Q: What is the starting design, and how does it sit?

A: It is an antibody Fv against chorismate mutase from a Patescibacteria bacterium.

Target: MSEKLIVLRNKIDQIDDQILSLLKKRISCMGKIGEIKKRDKLSIRDDKREKEKMKVIEQKGEKLGISLGLVTQVWTILFKQSEEIEK

Starting Fv: VH: EVQLVESGGGLVQPGGSLRLSCAASGFTFPLHIDVWVRQAPGKGLEWVAFIYSVYDMIYYADTMKGRFTISRDNSKNTLYLQMNSLRAEDTAVYYCTRLPLTINETFVWGQGTLVTVSS VL: DIQMTQSPSSLSASVGDRVTITCSASSSINNLYWYQQKPGKSPKPWIYRASNLESGVPSRFSGSGSGTDFTLTISSLQPEDFATYYCQHQSSSSSTFGQGTKVEIK

Folding the sequences together gives this model.
Amino acid sequence: MSEKLIVLRNKIDQIDDQILSLLKKRISCMGKIGEIKKRDKLSIRDDKREKEKMKVIEQKGEKLGISLGLVTQVWTILFKQSEEIEK
Amino acid sequence: EVQLVESGGGLVQPGGSLRLSCAASGFTFPLHIDVWVRQAPGKGLEWVAFIYSVYDMIYYADTMKGRFTISRDNSKNTLYLQMNSLRAEDTAVYYCTRLPLTINETFVWGQGTLVTVSS
Amino acid sequence: DIQMTQSPSSLSASVGDRVTITCSASSSINNLYWYQQKPGKSPKPWIYRASNLESGVPSRFSGSGSGTDFTLTISSLQPEDFATYYCQHQSSSSSTFGQGTKVEIK
Repeated sequence: MSEKLIVLRNKIDQIDDQILSLLKKRISCMGKIGEIKKRDKLSIRDDKREKEKMKVIEQKGEKLGISLGLVTQVWTILFKQSEEIEK
Repeated sequence: EVQLVESGGGLVQPGGSLRLSCAASGFTFPLHIDVWVRQAPGKGLEWVAFIYSVYDMIYYADTMKGRFTISRDNSKNTLYLQMNSLRAEDTAVYYCTRLPLTINETFVWGQGTLVTVSS
Repeated sequence: DIQMTQSPSSLSASVGDRVTITCSASSSINNLYWYQQKPGKSPKPWIYRASNLESGVPSRFSGSGSGTDFTLTISSLQPEDFATYYCQHQSSSSSTFGQGTKVEIK
């Protein structure tokens, strides 16, 4: 296996660890948001907020050169997971 | 087999209205963008509007001045274009297109429906 | 909005010629499509993501480029290749076409 391939695979592993750490932080924030919504009797689903966020995320992903499909799929999953966490 | 079928075109007088429909079938991936594209006789392709399958995120070309409204009905797997205050320059073939939001898929096109705006 | 400019607007060529069509974006883009259209027909998807041939597209076609400058090349023009070619950019908020390039028999 080439040395360059091994180095790039190690970089991917480090990036994956960072992604997992950020997912953990995001899940924690969504849990805290869920507690606030229960306390303040707010709706779990916030379609207006999610629509506005998705527009921003698609624009940011585009500026970074990330495909529309990847960005849309990832954040659709994340928003659905947030709804489950807040229940 | 994926398919898009437009309908609702026809002859209309200036100032009139039409609603175009696009029936989609055979698509299995739920995330997509649906685009209305038009082509005036002898002219190039021009996008009109598009809508995401999620959150009803809607965009219009700058040249559309609020006379057209895109919408969809997910229960019927149908895309719509409501066209009001029609003008002669709106005469075109109107195409329905879909981009499945996967990494490797491409646009699917319908056959088009002709809208003629004439006295 | 991003502007898409094709060059040339038209060209005349003979069977067997190498043909190059360019598409320039007013700012950097990452989703570019090419279409072939014959008179009286719907546009046919031809190349996706700048360089990937659609199924059934002959290998004499190729696409290249990134950022703002993209090309469609036909290595040896055939009679069935006389058509109008369009580029398209699909962004998060726009779906812009180039004005088209008509390839005609010389």

All structures and binding effects here are computed, not measured. Numbering is sequential along each chain. VH CDR-H2 lies against the target helix bearing Glu50 and Met54, while CDR-H1 and CDR-H3 meet target Thr72 and Gln73. VL reaches target Glu62 and the neighbouring loop. This is the first baseline.

Q: VH Tyr59 grazes target Lys55. VH Leu101 packs against target Leu68, Gly69 and Thr72, its backbone hydrogen-bonding to Gln73. With Tyr59 to Arg and Leu101 to Ile, is the predicted binder stronger or weaker?

A: Much weaker, with no reliable pose. Arginine may repel target Lys55, or isoleucine's branching may fit poorly.

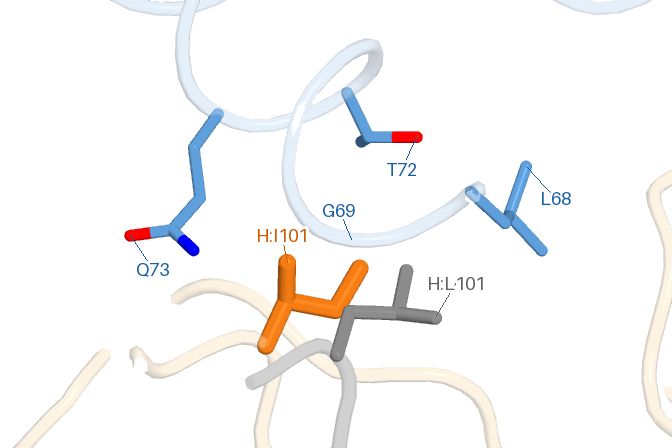
VH Leu101 to Ile near target Leu68, Gly69, Thr72 and Gln73, with old side chains gray, new ones orange and target residues blue. Each close-up shows one of several predicted models, with close polar atoms joined by dashes; the text follows the consensus of the predictions, so the two can differ.

Q: VH Leu31, in CDR-H1, rests on target Thr72, Gln73 and Thr76. Does Leu31 to Tyr, with VH Leu101 to Asn, reduce predicted affinity?

A: Yes, sharply. No dependable pose emerges, perhaps because a bulky ring and a polar amide replace two snug, nonpolar side chains.

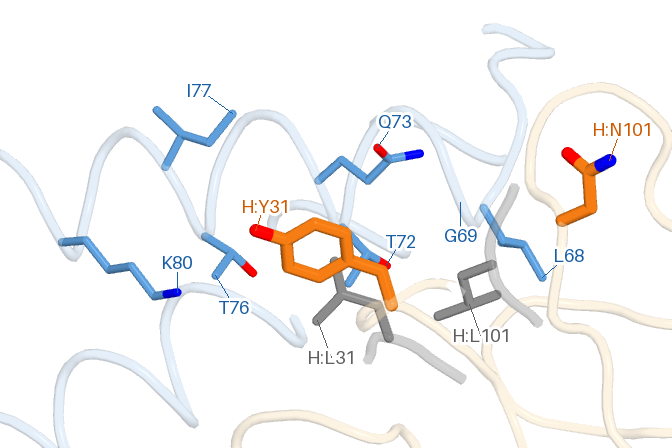
VH Leu31 to Tyr and Leu101 to Asn near target Leu68, Thr72, Gln73 and Thr76.

Q: VL Ser92, in CDR-L3, touches target Glu58 and hydrogen-bonds to Glu62 through backbone and side chain. VH Val54 brushes target Thr72 and Thr76, and VH Ile103 brushes Ser67. Could VL Ser92 to Pro, with VH Leu31 to Ser, Val54 to Ser and Ile103 to Ala, tighten the modelled hold?

A: No, it loosens. The smaller VH residues make little or no contact. VL Pro92 packs against the target but cannot donate hydrogen bonds to Glu62. Both losses probably matter.

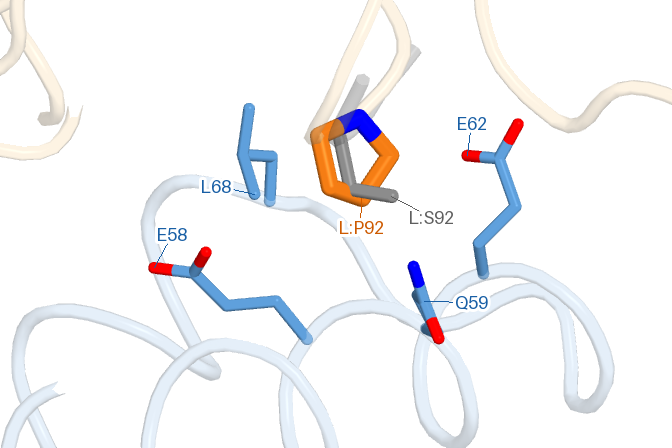
VL Ser92 to Pro near target Glu58, Gln59, Glu62 and Leu68.

Q: VH Tyr52 skims target Glu58, Leu68 and Thr72, VH Asp56's backbone bonds to target Lys51, and VH Thr106 makes no steady contact. VL Ser91 grazes target Glu62 and Leu68. Would VH Tyr52 to Thr, Asp56 to Gly and Thr106 to Lys, plus VL Ser91 to Gly, leave predicted binding unaffected?

A: Yes, essentially. VH Thr52 and Lys106 stay clear of the target, and both glycines touch it lightly. The old contacts apparently contribute little.

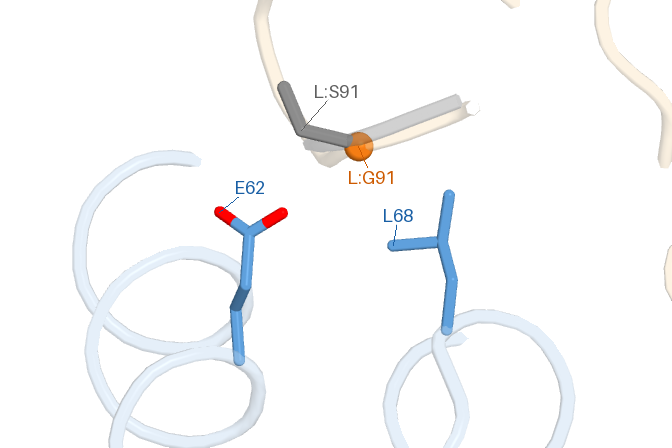
VL Ser91 to Gly near target Glu62 and Leu68.

Q: VL Asn31, in CDR-L1, just reaches target Leu68. With Asn31 to Thr and VL Ser92 to Gly, is predicted binding stronger or weaker?

A: Weaker. VL Thr31 loses contact, and Gly92 keeps neither bond to target Glu62. VH Tyr52 gains a bond to target Glu58, apparently too little compensation.

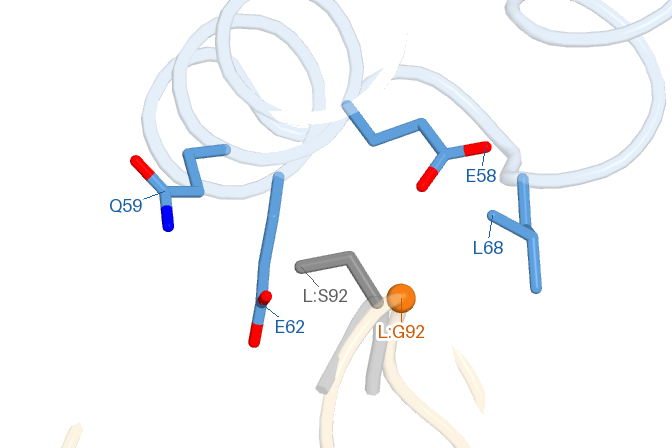
VL Ser92 to Gly near target Glu58, Gln59, Glu62 and Leu68.

Q: Returning to those contact positions, do VH Leu31 to Phe, Asp56 to Ser and Leu101 to Gly, with VL Ser92 to Tyr, reduce expected affinity?

A: Yes, greatly, leaving no trustworthy pose. Glycine removes a packing side chain and the rings may crowd the interface, but the causes cannot be separated.

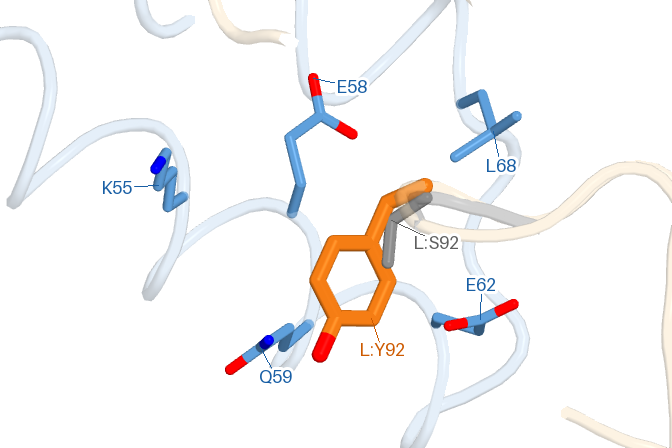
VL Ser92 to Tyr, laid onto the baseline pose, near target Glu58, Glu62 and Leu68.

Q: VH Tyr55 hydrogen-bonds to target Glu50 and packs against it, Lys51, Met54 and Phe79. Could Tyr55 to Asp, with VH Leu31 to Tyr, tighten the predicted hold?

A: No, it is far looser, and the pose is uncertain. Aspartate would remove the ring and bring negative charge near target Glu50, though VH Tyr31 may also contribute.

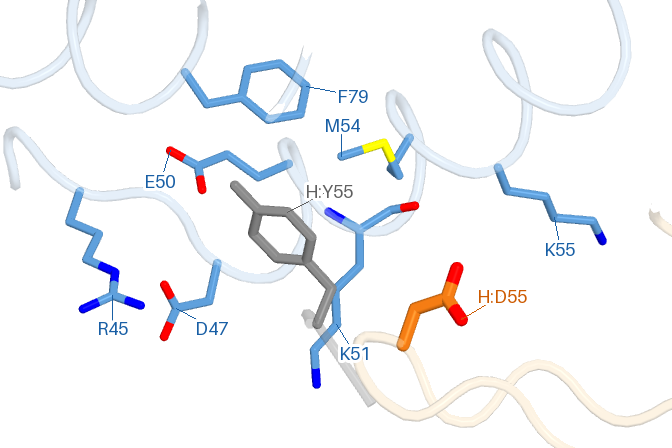
VH Tyr55 to Asp near target Asp47, Glu50, Lys51, Met54 and Phe79.

Q: Would VH Tyr55 to Lys and Tyr59 to Lys, beside target Glu50 and Lys55 respectively, leave computed binding unaffected?

A: No, it drops steeply, without a convincing pose. Lost aromatic packing may outweigh any attraction to target Glu50.

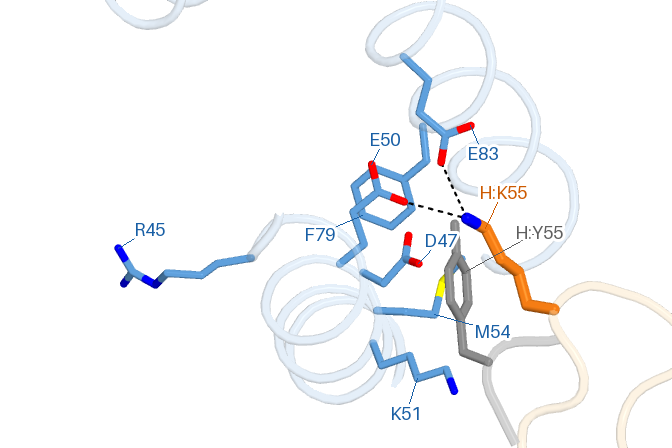
VH Tyr55 to Lys near target Arg45, Asp47, Glu50 and Met54.

Q: VH Tyr52 and Val54, in CDR-H2, touch the target only lightly, around Glu58 and Thr72. With Tyr52 to Lys and Val54 to Tyr, is the predicted binder stronger or weaker?

A: Stronger, and this mutant becomes the baseline. VH Lys52 forms a salt bridge with target Glu58. VH Tyr54 hydrogen-bonds to that glutamate and packs against it, Met54 and Thr72. Pairing the charge and filling space probably outweigh two losses: VH Tyr55's contact with target Phe79 and VL Asn30's bond to target Gly65.

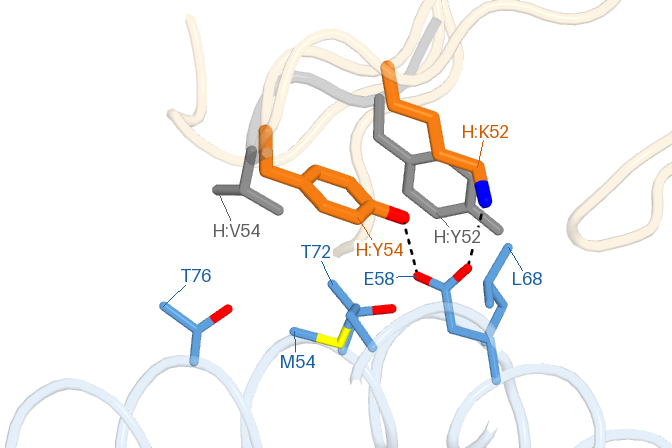
VH Val54 to Tyr and Tyr52 to Lys near target Met54, Glu58 and Thr72.

Q: VL Asn30 still rests on target Gly65. Do Asn30 to His, VL Ser91 to Tyr and Ser92 to Glu, both beside target Glu62, and the salt-bridging VH Lys52 to Leu reduce predicted affinity?

A: Yes, severely; no credible pose remains. Leucine cannot form the bridge, and VL Glu92 would probably repel target Glu58 and Glu62.

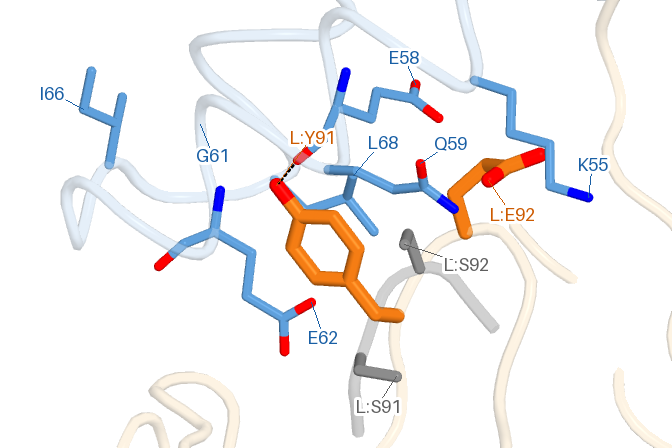
VL Ser92 to Glu and Ser91 to Tyr near target Glu58, Glu62 and Leu68.

Q: VH Glu105, in CDR-H3, bonds to target Gly69's backbone. Could Glu105 to Asp, with VH Tyr54 to Phe beside target Glu58, tighten the modelled hold?

A: No, it loosens. VH Phe54 keeps target Met54 and Thr72 but, lacking a hydroxyl, loses Glu58. VH Asp105 makes no steady contact here. Either loss could be responsible.

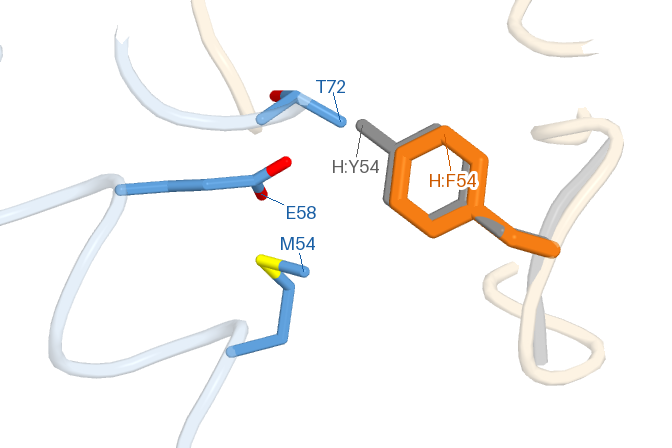
VH Tyr54 to Phe near target Met54, Glu58 and Thr72.

Q: VH Phe29 rests on target Gln73. Would Phe29 to Leu, with the Glu50-bonding VH Tyr55 to Pro, leave predicted binding unaffected?

A: No, it falls sharply. VH Leu29 loses contact, and Pro55 retains only target Lys51 and Met54. VH Tyr54 trades target Glu58 for Glu50, suggesting the loop sits differently.

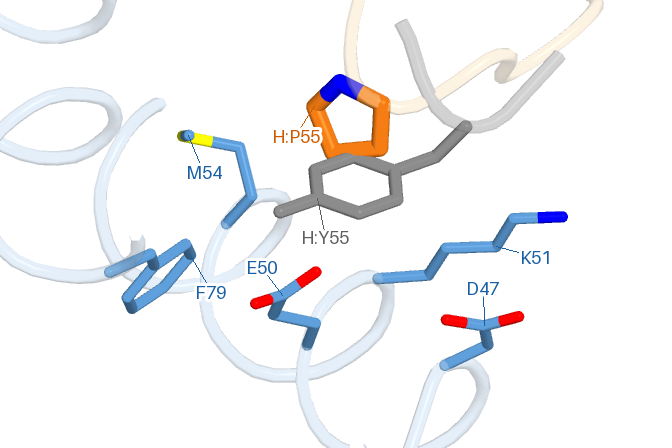
VH Tyr55 to Pro near target Glu50, Lys51 and Met54.

Q: VH Pro100 and VL Asn31 make no steady contact in this baseline. With VH Pro100 to Leu and the Gly69-bonding Glu105 to Asp, plus VL Asn31 to Tyr and the lightly touching Ser91 to Gly, is predicted binding stronger or weaker?

A: Stronger, giving a new baseline. VH Asp105 bonds to target Ser67 and the backbones of Leu68 and Gly69. VL Tyr31 packs against target Glu62 and Leu68 and bonds to Ile66's backbone. VH Leu100 stays clear, and VL Gly91 grazes target Glu62. Since Asp105 made no steady contact earlier, its new neighbours may position it, but no change earns sole credit.

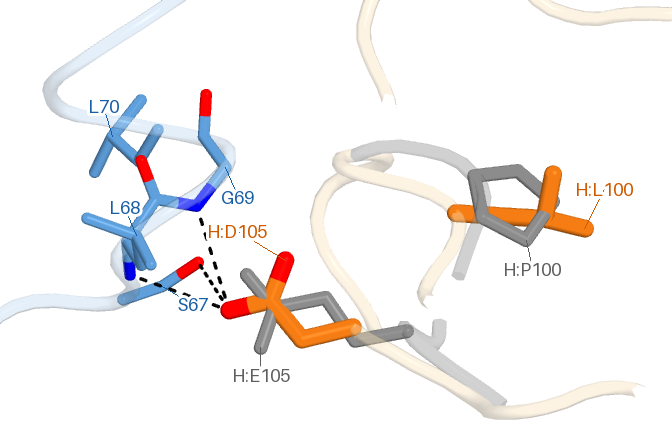
VH Glu105 to Asp and Pro100 to Leu near target Ser67, Leu68, Gly69 and Leu70.

Q: VH Met57 lies against target Lys51, Met54 and Lys55. Does Met57 to Phe, with neighbouring VH Tyr55 to Lys, reduce expected affinity?

A: Yes, greatly. VH Lys55 forms salt bridges with target Asp47, Glu50 and Glu83, but approaches the positive Arg45. Neither new residue packs on target Met54, and VH Tyr54 loses target Glu58 and Thr72. The bridges apparently cannot replace that fit.

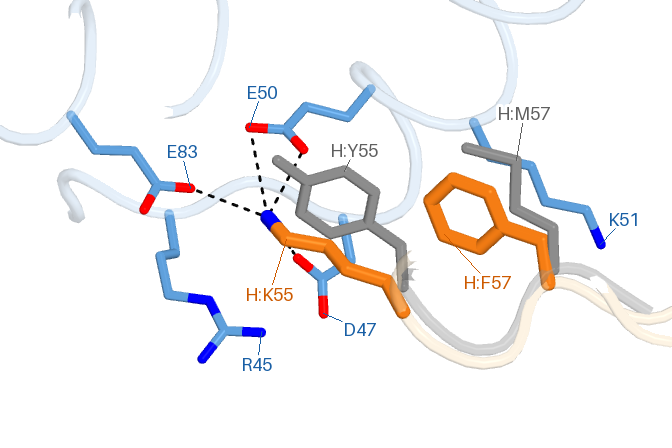
VH Tyr55 to Lys and Met57 to Phe, with the baseline laid onto the new pose, near target Arg45, Asp47, Glu50 and Glu83.

Q: VH Ile103's backbone now bonds to target Ser67. Could Ile103 to Phe, with VH Phe29 to Tyr, VH Tyr54 to Val and VL Gly91 to Ser, tighten the predicted hold?

A: No, it is far looser. VH Tyr29 gains a bond to target Gln73, but Val54 keeps only Thr72. VH Phe103 loses target Ser67, and VH Asp105 loses all its bonds there, perhaps displaced by the ring. VL Ser91 still touches only lightly.

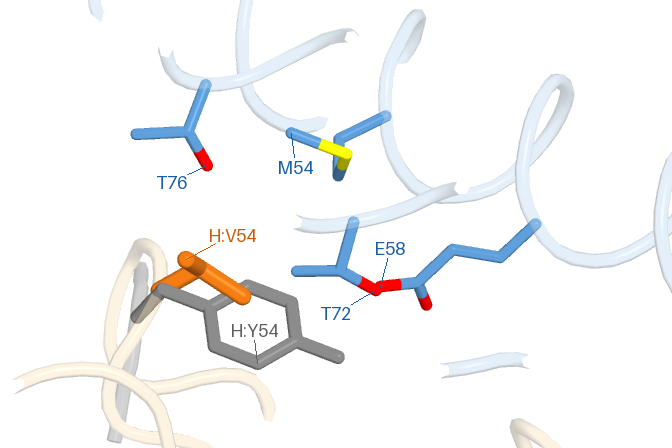
VH Tyr54 to Val near target Met54, Glu58, Thr72 and Thr76.

Q: Which design is best overall?

A: The baseline carrying VH Lys52, Tyr54, Leu100 and Asp105 with VL Tyr31 and Gly91. Its interface is confidently modelled, and it is predicted to bind far better than the start.

Final Fv: VH: EVQLVESGGGLVQPGGSLRLSCAASGFTFPLHIDVWVRQAPGKGLEWVAFIKSYYDMIYYADTMKGRFTISRDNSKNTLYLQMNSLRAEDTAVYYCTRLLLTINDTFVWGQGTLVTVSS VL: DIQMTQSPSSLSASVGDRVTITCSASSSINYLYWYQQKPGKSPKPWIYRASNLESGVPSRFSGSGSGTDFTLTISSLQPEDFATYYCQHQGSSSSTFGQGTKVEIK

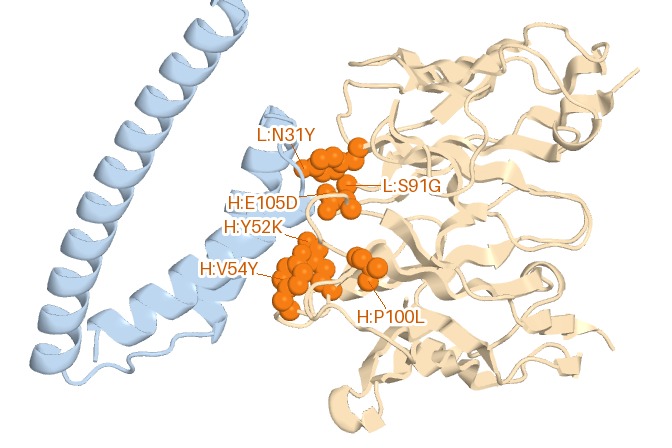
The final complex, with target pale blue, binder pale orange and changed side chains as orange spheres.

Q: What does this target want from a binder?

A: The predictions favor a positive VH Lys52 and a hydroxyl-bearing Tyr54 at target Glu58, with aromatic VH Tyr55 and flexible Met57 covering target Met54. They favor nonpolar VH Phe29, Leu31 and Leu101 around target Thr72 and Gln73. Target Glu62 suits the small hydrogen-bond donor VL Ser92, while the stretch from Ile66 to Gly69 suits VL Tyr31 and VH Asp105, supported by Ile103's backbone.

They disfavor charge or proline at VH 55, replacing either leucine, and losing serine at VL 92. Because these changes come in groups, each individual preference remains an inference.